Mutations in a nanobody directed at an actinomycete HIT domain-containing protein

An arginine projects from a helix beside a β-strand in the target, a HIT domain-containing protein from Actinomycetes, offering both a positive charge and a long aliphatic stem. All structures and binding effects described here come from computational prediction, not experiment.

Target: MNPGHLLVIPRAHVADVGTDPVVSAAAMTRAAELAADLPAANVITSKGSAATQTVFHLHIHVVPRADGDGLPLPWTPQHNARTRTPMGDQQ

Starting nanobody: QVQLQESGGGLVQAGGSLRLSCAASGRTSDTYAMGWFRQAPGKEREFVATINMDDGSTYYTDSVKGRFTISRDNAKNTVYLQMNSLKPDDTAVYYCAADIIVVKGVPPGRYYDYWGQGTQVTVSS

Here is the predicted structure of the unmutated complex.
């Protein structure tokens, strides 16, 4: 978990970002306000166990980023190399 | 989601007292904190007081500490601001606000998601 990682959770019980868009919008507005104070951030939420959701109550992650912090994203090279190319080993 | 309605404002002489009320309706169990803000003519809205709806802890801005008391009545879904020893500088529109979002590791009452329409308080010298 990156330093300064914030976890934004509505008090209203909703399982995920898709359950009640009005609640999700309030939580995202708060996440945006928090992110505005950061020079770089990812804002991430997961729906369903296939997306690694383990607690079925909406969580929005505000993840501060810095150059070279190495946090993997869908478009970054991955170190868990199940690929046939050595490209996955460079990182 | 949560609607807020303030009442109890009015005209009062310096040294007097008023009690403001903020009635919450809708999904009132969702509130994490409720607070009071005020805005004087030509000035920015400023924080006055907040109450944690879970444990009842309170926090006040320095200029009202010892004179104002925030309290709650959970059965009525209502928060109060008892204002004693009023000064002309307390003249403002007072707004109630509700915080419905937990940020882990951040105390409640720092950010607010819903706001009332305000009630005027005028303190004559």

Numbering is sequential along each chain, and mutations always refer to the nanobody. That arginine, target Arg30, initially forms salt bridges with nanobody Asp99 and Asp113. CDR3 runs alongside the target strand, making backbone hydrogen bonds to Leu7, Ile9 and the loop residue Arg11. The starting design is the first running best.

(1) S29K with I101P is predicted to bind far more weakly than the running best, and yields no reliable pose. CDR1 Ser29 only grazes target Arg11, whereas CDR3 Ile101 nestles against target Pro10, Ala26, Ala27 and Arg30. Proline could distort this stretch of backbone, though the lysine may also contribute.

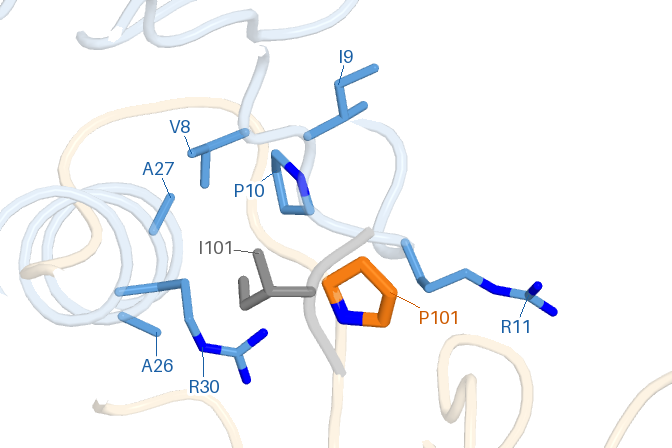
I101P overlaid on the earlier pose near target Pro10, Ala26 and Arg30, with the old side chain gray, the new one orange and target residues blue. Dashes in these pictures mark polar contacts in a single prediction; the discussion ignores those that don't recur across predictions.

(2) I101W with V103A ranks far worse, with no dependable pose. Tryptophan may be too bulky for the space Ile101 fills, while alanine would shorten the CDR3 side chain that rests on target Leu6, Arg30 and Leu34.

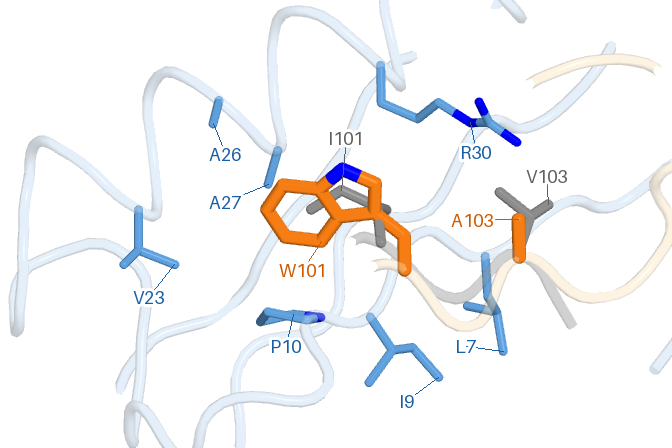
I101W and V103A with target Pro10, Ala26, Ala27 and Arg30.

(3) D54E with D113E scores below the running best. In CDR2, Glu54 preserves the salt bridge to target Arg11, but Glu113 in CDR3 scarcely reaches Arg30, and nanobody Val102 loses its packing on Arg11. Both charges are conserved, so the longer side chains presumably fit less well.

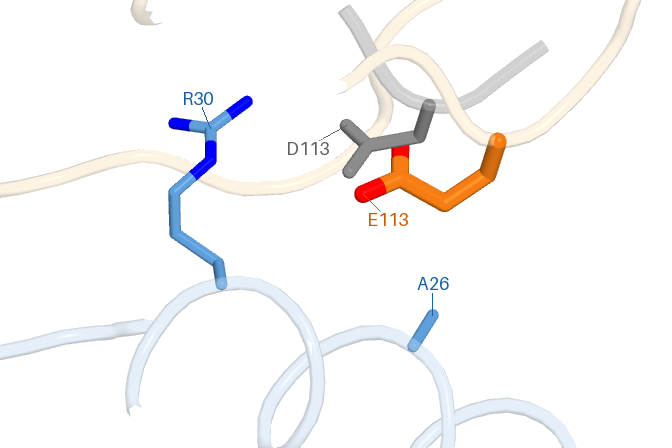
D113E with target Ala26 and Arg30.

(4) Y32E with K104V is computed to be unfavorable. Originally, CDR1 Tyr32 lies against target Arg11, and CDR3 Lys104 packs against Leu7 and pairs with its backbone. Losing the aromatic ring may matter, but the variant's pose is too uncertain to tell.

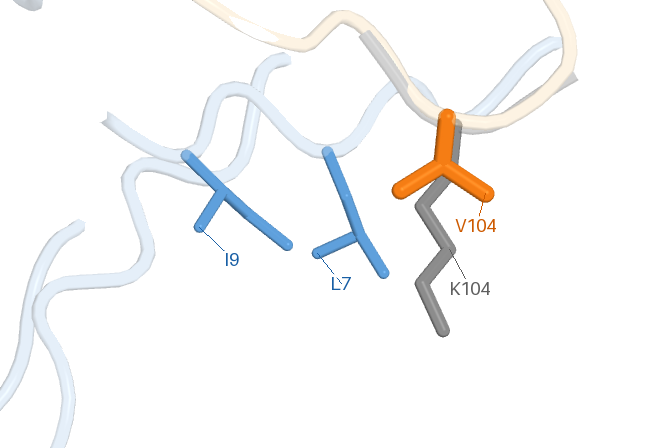
K104V with target Leu7 and Ile9.

(5) T31R with Y112H ranks about level with the running best, which is retained. CDR1 Arg31 now packs against target Arg11 and Ala12, and CDR3 His112 gains a backbone hydrogen bond with Arg30. Nanobody Asp30 and Tyr32 lose their packing on that same target loop, perhaps cancelling the gains.

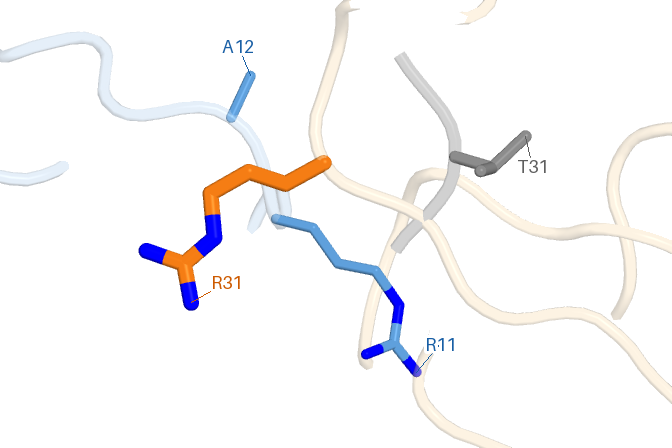
T31R with target Arg11 and Ala12, the old binder overlaid on the new pose.

(6) I101V with V106S is predicted to bind much worse and has no well-defined pose. CDR3 Val106 has no persistent target contact to lose, which casts suspicion on trimming the closely packed Ile101. Serine could, however, also alter the loop's shape.

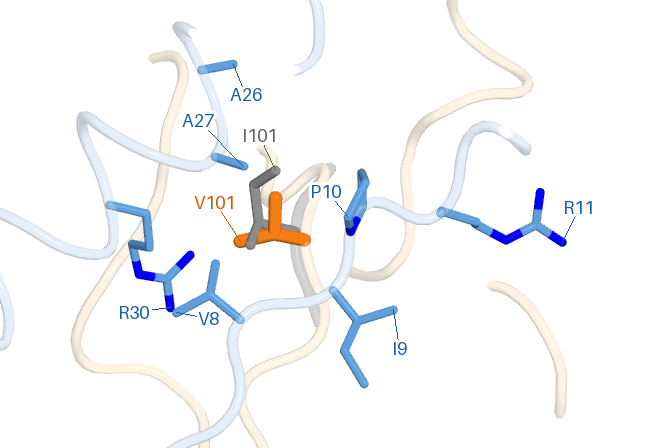
I101V with target Pro10, Ala26, Ala27 and Arg30.

(7) V102I with D113N is predicted to bind more tightly and becomes the running best. Ile102 keeps the backbone bond to target Ile9 and the packing on Arg11, though not the packing on Ile9. Nanobody Ile100 and Val103 gain packing on target Ala26 and Val8, respectively. The salt bridges from positions 99 and 113 to target Arg30 disappear, so closer nonpolar fit may outweigh charge pairing here.

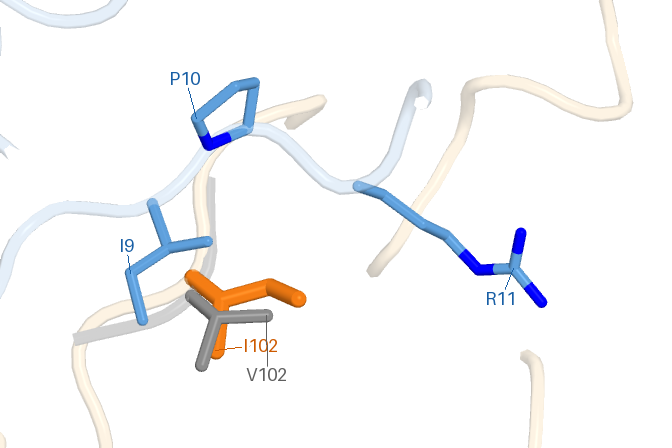
V102I with target Ile9, Pro10 and Arg11.

(8) I101V with I102V ranks worse than the new running best. The backbone bond to target Ile9 survives, but Val101 exchanges contact with Pro10 for Val8, and Val102 no longer packs on Arg11. Each side chain is one carbon smaller, which probably loosens the fit.

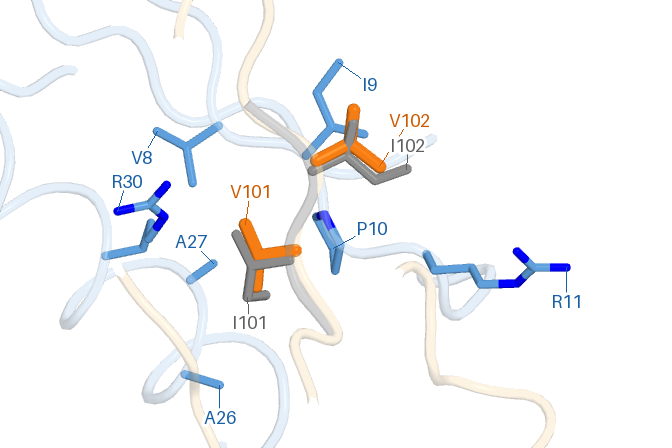
I101V and I102V with target Val8, Ile9, Pro10 and Arg11.

(9) For D30N with D54R, the computed effect is unfavorable. CDR1 Asn30 packs on target Ala12 just as the aspartate does. Arg54, however, gives up the salt bridge and brings a like charge near target Arg11, making it the likelier cause.

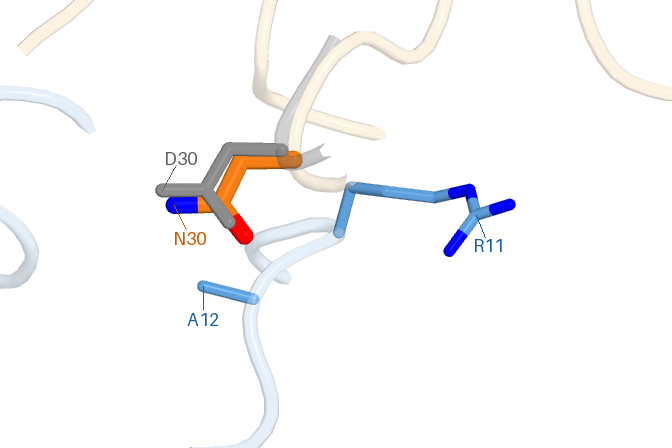
D30N with target Arg11 and Ala12.

(10) D30E with V103R scores far below the running best, and no reliable pose emerges. Val103 sits among target Leu6, Val8 and Leu34. A long, charged arginine would plausibly suit this hydrophobic patch poorly, especially near target Arg30, although the glutamate's share is unknown.

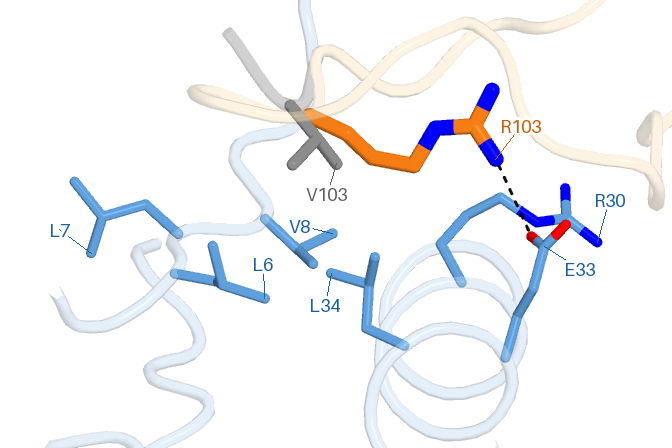
V103R with target Leu6, Val8, Arg30 and Leu34.

(11) D30Q with T31I is predicted to bind better, and both CDR1 mutations are carried forward. Gln30 trades packing on target Ala12 for glancing contacts, and Ile31 only brushes Arg11, as threonine does. These local contacts do not explain the gain. It may be indirect, since nanobody Lys104 regains its packing and backbone bond with target Leu7.

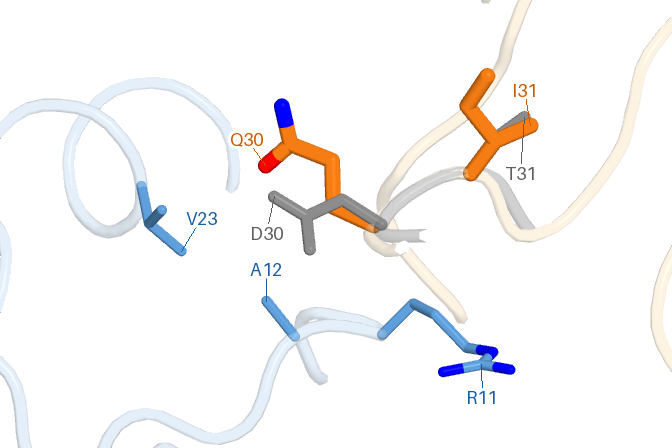
D30Q and T31I with target Arg11, Ala12 and Val23.

(12) I100V with V106A is predicted to bind more weakly. In CDR3, Val100 retains the backbone bond to target Arg11 but loses the packing on Ala26, while position 106 remains marginal to Leu6. Nanobody Val103 also loses contact with target Leu6, so reduced nonpolar packing is a reasonable explanation.

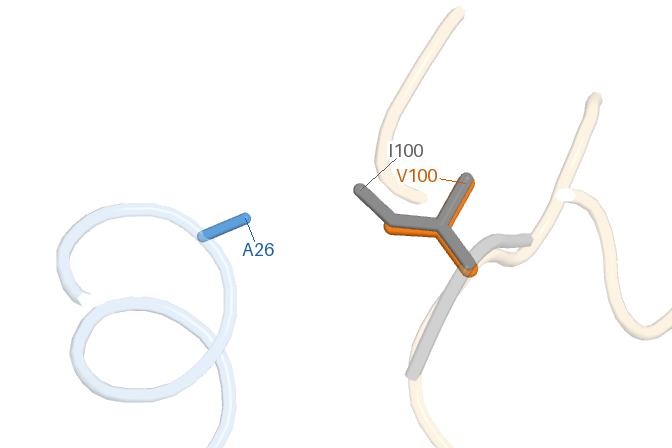
I100V with target Ala26.

(13) I100V with I102L ranks far worse. Val100 again loses target Ala26, and Leu102 holds on to Ile9 but leaves Arg11, with the backbone bonds intact. The drop exceeds that of variant 12, suggesting that isoleucine's branching near the backbone suits position 102 better than leucine's shape.

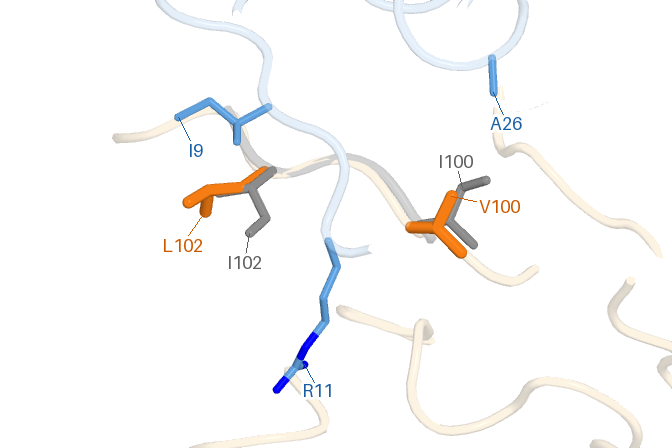
I102L and I100V with target Ile9, Arg11 and Ala26.

(14) V103T with K104I scores above the running best and replaces it. Thr103 gives up packing on target Leu6, keeps Leu34 and hydrogen-bonds to Arg30, as nanobody Ile101 and Asn113 now also do. Ile104 maintains the backbone bond and packing with target Leu7. Threonine offers a valine-like shape with a hydroxyl, and isoleucine suits a strand beside a leucine, so either may help.

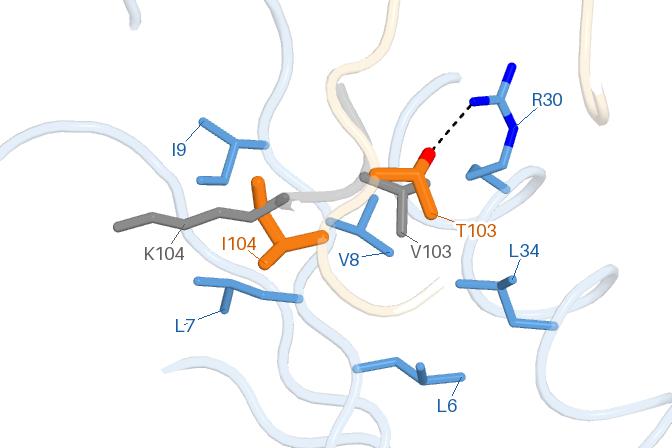
V103T and K104I with target Leu6, Leu7, Arg30 and Leu34.

(15) Q30N with I104H is computed to be unfavorable. Asn30 still skims target Arg11 and Ala12, and His104 keeps the backbone bond and packing with Leu7. The unchanged contacts leave the loss unexplained.

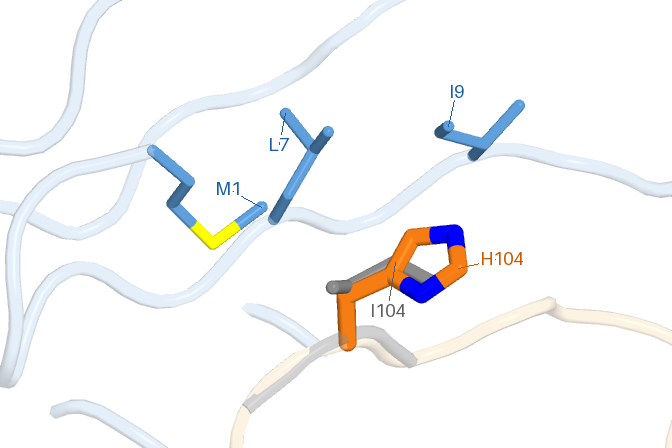
I104H with target Met1, Leu7 and Ile9.

(16) I102F with Y111W is predicted to bind far more weakly. In CDR3, Trp111 preserves the tyrosine's packing on target Arg30, Glu33 and Leu34 and adds a backbone hydrogen bond with Arg30. Phe102 keeps its backbone bond but no longer packs on Ile9 or Arg11, implicating a poorly fitting ring at this position.

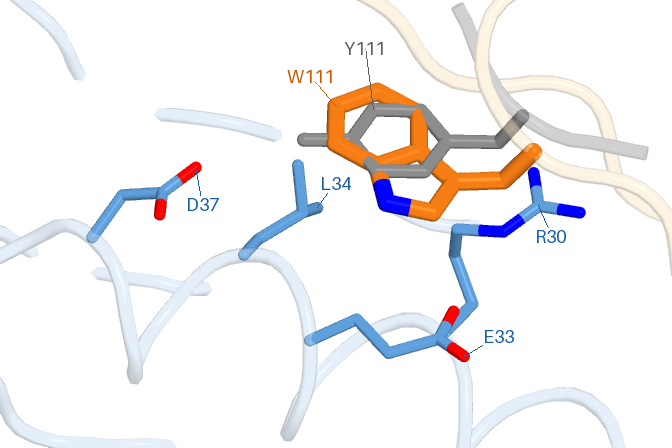
Y111W with target Arg30, Glu33, Leu34 and Asp37.

(17) Y32D with I104S scores far below the running best. Asp32 still packs on target Arg11 and adds a salt bridge, but Ser104 has no lasting target contact, and nanobody Asn113 loses its bond to Arg30. The new ion pair apparently cannot offset releasing the strand at target Leu7.

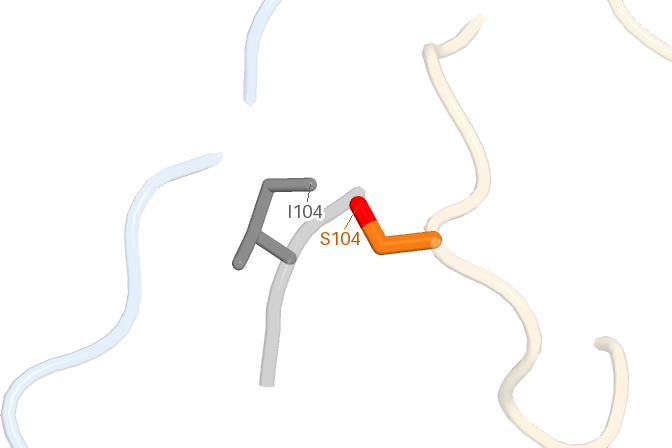
I104S, with the old binder overlaid on the new pose and no target residue near enough to be drawn.

The best design overall is variant 14, carrying D30Q, T31I, V102I, V103T, K104I and D113N. It is predicted to bind far more tightly than the starting nanobody, with a confidently modelled interface that includes a restored salt bridge from Asp99 to target Arg30.

Final nanobody: QVQLQESGGGLVQAGGSLRLSCAASGRTSQIYAMGWFRQAPGKEREFVATINMDDGSTYYTDSVKGRFTISRDNAKNTVYLQMNSLKPDDTAVYYCAADIIITIGVPPGRYYNYWGQGTQVTVSS

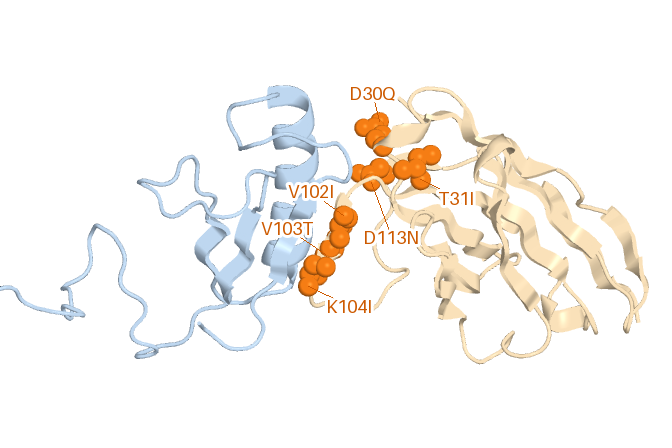
The final complex, with the target pale blue, the nanobody pale orange and the side chains that differ from the start as orange spheres.

Because mutations come in pairs, individual preferences remain inferences. The predictions favor a CDR3 whose positions 100, 102 and 104 pair backbone to backbone with target Arg11, Ile9 and Leu7. Isoleucine is preferred at all of these, and at position 101, which fills the space between the target's strand and helix. Target Arg30 is well served by nanobody Asp99, the neutral hydrogen-bonding partners Thr103 and Asn113, and the ring of Tyr111. Target Arg11 is matched by nanobody Asp54 and Tyr32, while the favored Gln30 and Ile31 remain peripheral.

The predictions argue against shrinking the isoleucines, and against proline or tryptophan at nanobody position 101, leucine or phenylalanine at 102, histidine at 104, and arginine at 54 or 103. Variants with an acidic residue in place of Tyr32 also rank worse, even when it adds a salt bridge.